Biochemist: The target is a sugar-binding domain-containing protein from Alphaproteobacteria.

Target sequence: MSSADLCQALRREPALERQFDMIRQARTIVFGLGGLGPESTIRFADIATDEEIDAYGEDGAKAVLICRFLDEEGNQITREFDKRMMGIELDELRAIPRRLCVAGGLSKLEAIRATLKGGYATHFVTDLETARALLKG

Starting minibinder: GGHYLLAFAIALNADGEDGPEQMEFVKEQLKEMIKQNDPAGSKEMLRGVRDIVKELIKDEESDDDPDEAELAALKAFLAVLEELLA

Predicted complex (target, then binder):
Amino acid sequence: MSSADLCQALRREPALERQFDMIRQARTIVFGLGGLGPESTIRFADIATDEEIDAYGEDGAKAVLICRFLDEEGNQITREFDKRMMGIELDELRAIPRRLCVAGGLSKLEAIRATLKGGYATHFVTDLETARALLKG
Amino acid sequence: GGHYLLAFAIALNADGEDGPEQMEFVKEQLKEMIKQNDPAGSKEMLRGVRDIVKELIKDEESDDDPDEAELAALKAFLAVLEELLA
């Protein structure tokens, strides 16, 4: 199941609704992130149109995590799509004490920086090349 | 890419009855992520996650008042990671 299937399909199944409740009660979460580029899985997930995603980009979005959008300072950008997304809110994510973010690739540097600036991760896992790029800049 | 969203990996475990079902779901998500992305790169990052999870377990076991539900969830997740990385 792709990350997009998690965000959209889950709200309609009872077992998946239990998963959201478990996340809200969790003390540890492991999660990924993406950018807004044409390769981003959010575009292939059939949960938002390319036009909707592009609108976030025009507003300054640099990262997508748990189907929510962040600008370069880690602040959430909210549009109509967010109101119909039934998943976890960013404040609920931040309430989880241990937040392990896993992400890599030079195309994701802006998204990673935004996520880290926003305080969404307590631990971060990446590859060496990405880590070196983050330290330089 | 953003191909490896792991939103549900440790999202439990006050309810042991749902724990195995959740871990099976997590395992299938991780298998799909490895399969659809750079498998070697994905596994390398999951080894980093495993190392962190081992550290978290160690810290919790050392606590004067360990959270047994959290410890069980971390150990269940570790078992999934060990299976996938074997």

All the structures and binding outcomes discussed here are computed predictions, not experimental measurements.

What does L5D/E70W do to the binder in the first round?

Structural biologist: Predicted binding is greatly reduced. Binder E70, in helix 3, starts out lying against target R27, hydrogen bonding to T28 and forming a salt bridge with R98, while binder loop residue L5 has no stable partner. The variant cannot be placed reliably. Tryptophan may suit that polar patch poorly, but this round cannot separate the mutations.

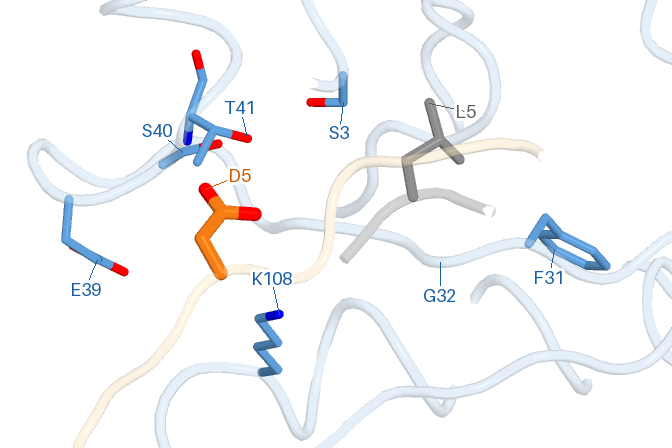
L5D overlaid on the earlier pose near target F31, E39 and K108, with the old side chain gray, the new one orange and target residues blue. Here and below, any dashes link polar atoms that lie close in one sampled model; some don't hold up in repeat predictions, and the text doesn't count them.

Biochemist: What about E70T alone?

Structural biologist: It is expected to hurt. Threonine only grazes target R27 and R98, and both the hydrogen bond and the salt bridge disappear. It is probably too short to reach across this patch.

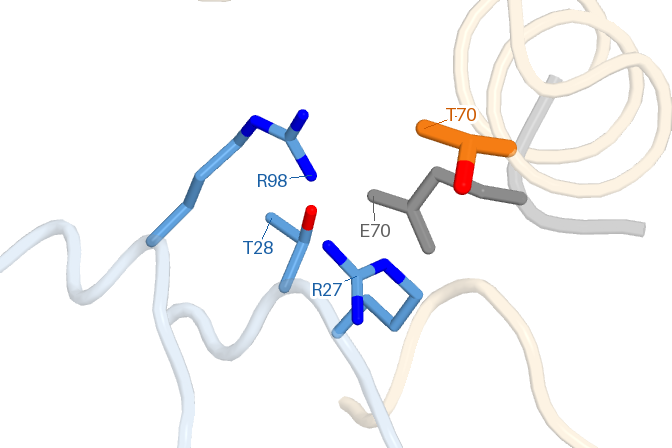
E70T beside target R27, T28 and R98.

Biochemist: How does H3L/A11D fare?

Structural biologist: The calculation strongly disfavors it. Binder loop residue 3 goes from brushing target T41 and K108 to resting on A103 and G104. In the binder's strand, residue 11 leaves target I23 for M22, and binder A9 picks up I23. A charge beside these nonpolar side chains may be costly, though H3L could contribute.

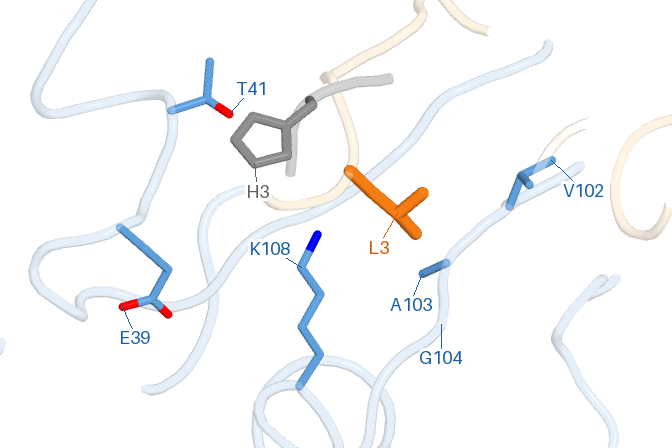
H3L with target T41, A103, G104 and K108.

Biochemist: And Y4M/Q22V?

Structural biologist: That design is less likely to bind, by the model. Binder loop residue 4 loses its faint contact with target G104 and K108. In helix 1, the shorter valine scarcely reaches target M22, which glutamine lies against. Either loss could matter.

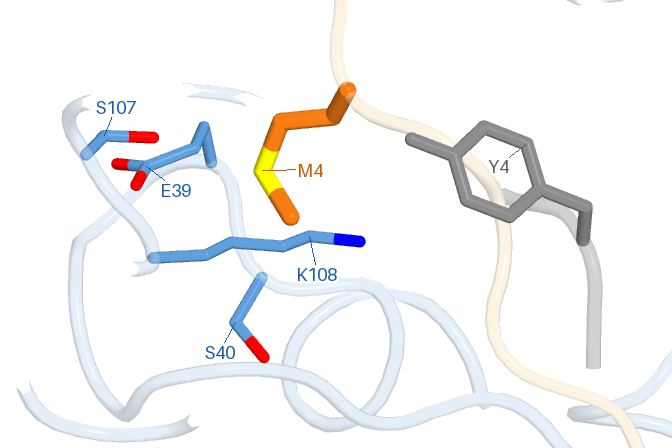
Y4M near target S107 and K108, with the old binder overlaid on the new pose.

Biochemist: What comes of A11Q/Q22M/D67L?

Structural biologist: Predicted binding falls sharply. Binder Q11 touches target M22 as well as I23, but binder residue 22 loses its contact. Leucine at loop position 67 still leans on target R27, without aspartate's salt bridge. Binder M45 also trades target V102 and A103 for D127, so no single cause stands out.

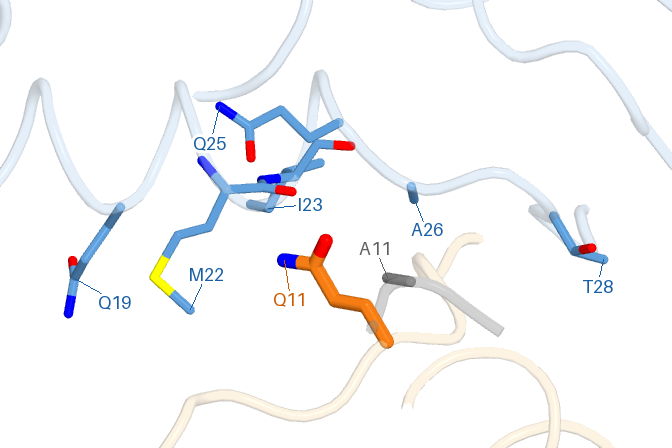
A11Q beside target M22 and I23.

Biochemist: What is the effect of G2P?

Structural biologist: Predicted binding is essentially unchanged. This binder loop position skims target T41 and K108 as glycine, and G104 and G105 as proline, so it seems peripheral.

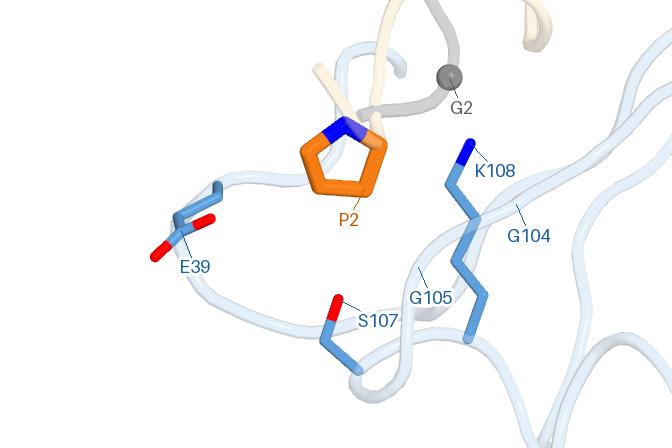
G2P near target G104, G105 and K108, with the old binder overlaid on the new pose.

Biochemist: How does E70Q compare?

Structural biologist: It is about as likely to bind, by the model, so the starting design remains the parent sequence. The pose shifts and the salt bridge to target R98 goes, but glutamine keeps the R27 packing and the T28 hydrogen bond. Set beside threonine, this suggests that reach and hydrogen bonding matter more here than charge.

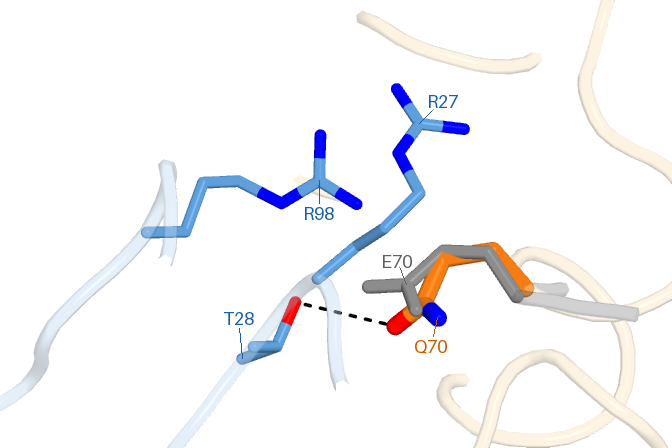
E70Q with target R27, T28 and R98.

Biochemist: What happens with F25Q?

Structural biologist: The calculation favors it, and it enters the parent sequence. Neither side chain at this helix 1 position touches the target consistently, so the contacts don't explain the gain.

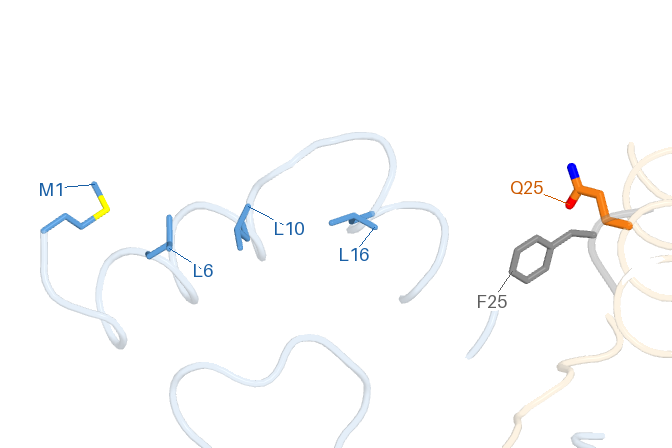
F25Q with target M1, L6, L10 and L16.

Biochemist: And A9S/N13G?

Structural biologist: Predicted binding is reduced. Binder loop residue 9 goes from light contacts around target I29 to resting on it. Binder N13, also in a loop, lies against target M22 and hydrogen bonds to its backbone, while glycine does neither. That loss is a plausible cause, though the serine may share the blame.

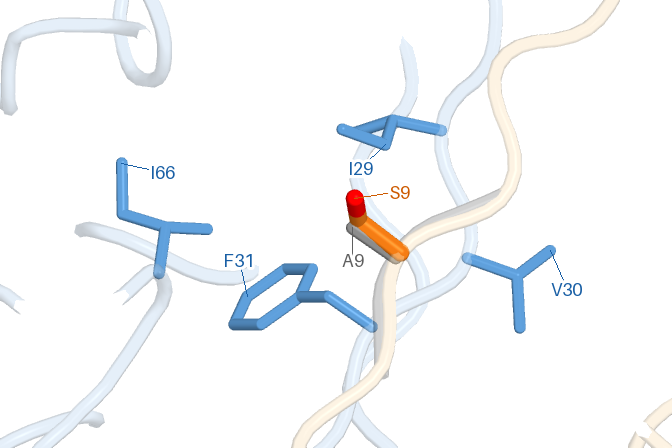
A9S near target I29, V30, F31 and I66.

Biochemist: Where does E60W/E70R land?

Structural biologist: It is expected to hurt badly, and no reliable bound structure emerges. In the parent sequence, E60 in helix 2 just reaches target R98, while E70 engages R27, T28 and R98. Removing both acids and adding a positive charge beside target arginines may cause repulsion.

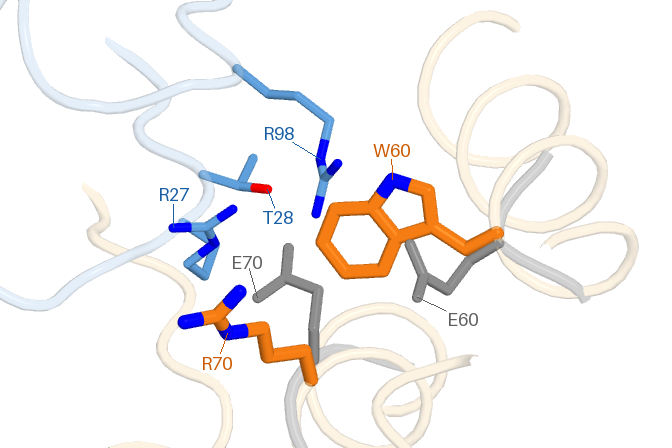
E60W/E70R overlaid on the earlier pose, beside target R27, T28 and R98.

Biochemist: What about G1S/L56F?

Structural biologist: Predicted binding is improved, and both mutations are carried forward. In helix 2, binder L56 rests only on target R98, whereas phenylalanine spreads across T28, R98, L100 and H123. Binder V49 also gains target L100. The terminal serine merely brushes target G105, L106 and E129, so the broad aromatic ring seems the likelier contributor, although it is not tested alone.

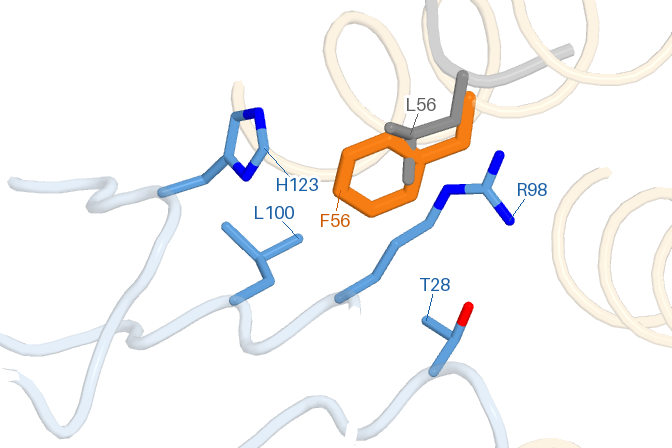
L56F among target T28, R98, L100 and H123.

Biochemist: How does V53I do?

Structural biologist: The calculation shows no real preference, so valine stays. At this helix 2 position, valine has no lasting contact and isoleucine just reaches target L100. Binder F56 meanwhile loses that residue, perhaps offsetting any benefit.

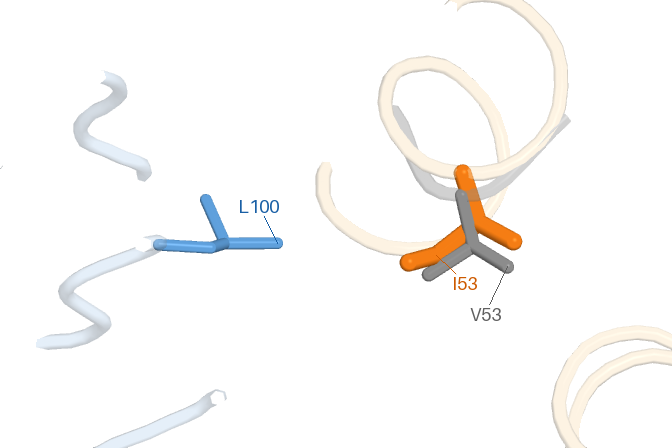
V53I beside target L100.

Biochemist: What does L5D/I10L/G41E give?

Structural biologist: Predicted binding stays about level, and the parent sequence is kept. In a shifted pose, binder residue 5 swaps the contact it now has with target V102 for a salt bridge to K108. Strand residue 10 keeps its backbone hydrogen bond to target V30. In helix 2, residue 41 goes from no contact to pressing an acid against target D127. The attraction and repulsion may cancel.

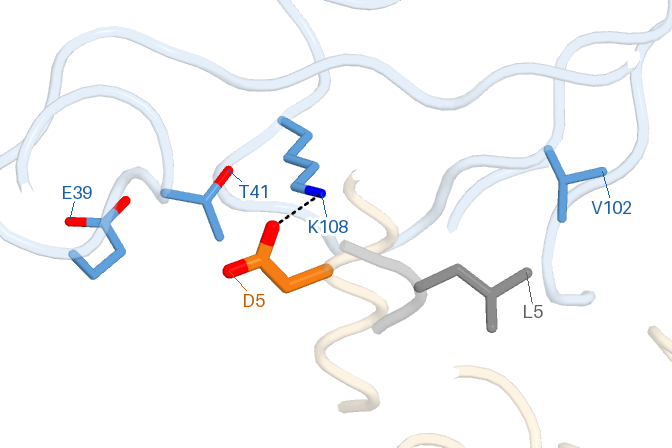
L5D with target E39, T41, V102 and K108.

Biochemist: And G48P/F56R?

Structural biologist: This variant is far less likely to bind, by the model, and its placement is uncertain. Binder G48 originally grazes target V125, and proline there could disrupt helix 2. Arginine at 56 would replace the ring with a like charge beside target R98. Either might be responsible.

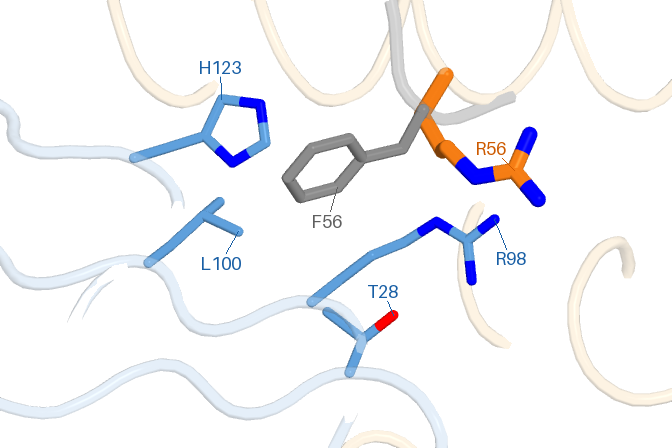
F56R with target T28, R98, L100 and H123.

Biochemist: How about N13L/F56D?

Structural biologist: It is heavily disfavored by the calculation. Binder residue 13 goes from skimming target M22 and Q25 to lying on M22. Binder D56 gains a salt bridge to target R98 but gives up T28, L100 and H123, and binder V49 loses target L100 and V102. A charge pair seems a poor substitute for broad packing, though N13L may also play a part.

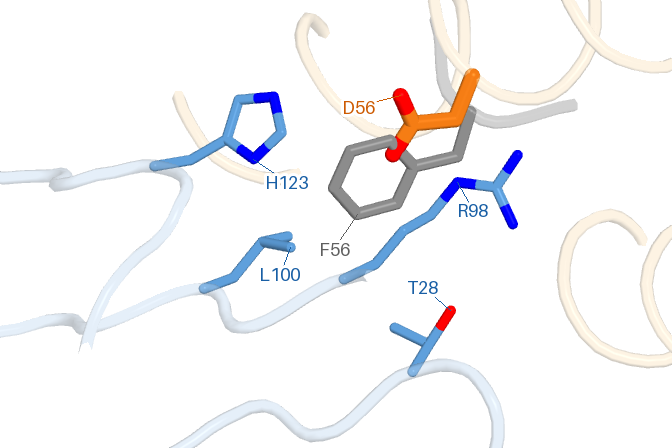
F56D near target T28, R98, L100 and H123.

Biochemist: What happens with F8Q/A9P/E44R?

Structural biologist: The set is expected to help, and it joins the parent sequence. Binder loop residue 8 gives up packing on target V30, F31 and G32, plus a backbone hydrogen bond to G32, for faint contacts with S2, S3, L6 and Q19. However, binder P9 settles onto target L6 and I29, where alanine made only light contacts, and the binder's own L6 takes over target V30 and F31. In helix 2, residue 44 loses its slight contact with target D127 and L128. The loop may repack more favorably, but no mutation can be credited alone.

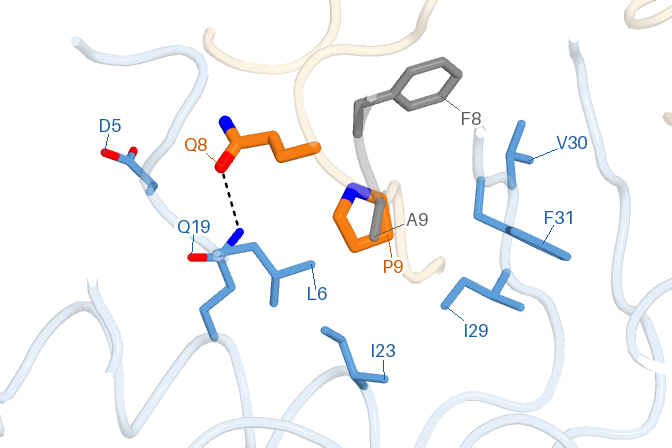
F8Q/A9P near target L6, Q19, I29, V30 and F31.

Biochemist: Which design is best overall?

Structural biologist: The one carrying G1S/F8Q/A9P/F25Q/E44R/L56F. Its predicted binding is greatly improved over the start, and its interface is modelled with confidence.

Final sequence: SGHYLLAQPIALNADGEDGPEQMEQVKEQLKEMIKQNDPAGSKRMLRGVRDIVKEFIKDEESDDDPDEAELAALKAFLAVLEELLA

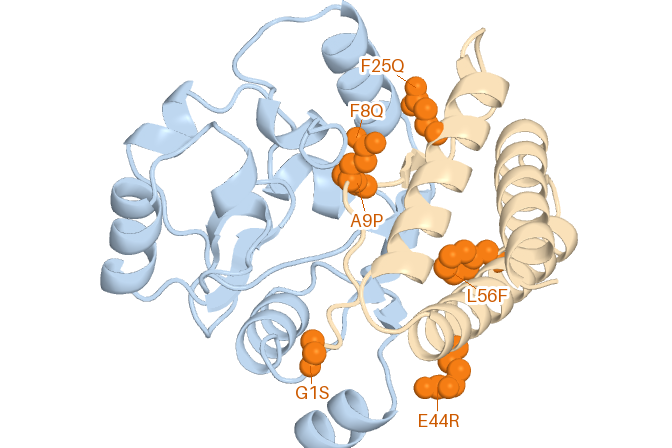
The final complex, with the target pale blue, the binder pale orange and side chains that differ from the start as orange spheres.

Biochemist: So what does this target want from a binder?

Structural biologist: The predictions favor a nonpolar face on helix 2, with binder M45, V49 and I52 covering the surface around target L100, V102 and V125, and an aromatic ring at 56 against target T28, R98 and H123. Binder I10 and L12 pair their backbones with target V30 and T28, flanked by nonpolar packing from binder L6, P9, A11 and F77.

At the polar edge, binder E60, D67 and E70 meet target R98 and R27, and position 70 does about equally well with glutamate or glutamine. The calculation disfavors shortening that residue to threonine. Less certainly, since these mutations come in combinations, it disfavors a charge at 56, tryptophan or arginine at 70, aspartate at 11, proline within helix 2, and losing the contacts that binder N13 and Q22 make with target M22.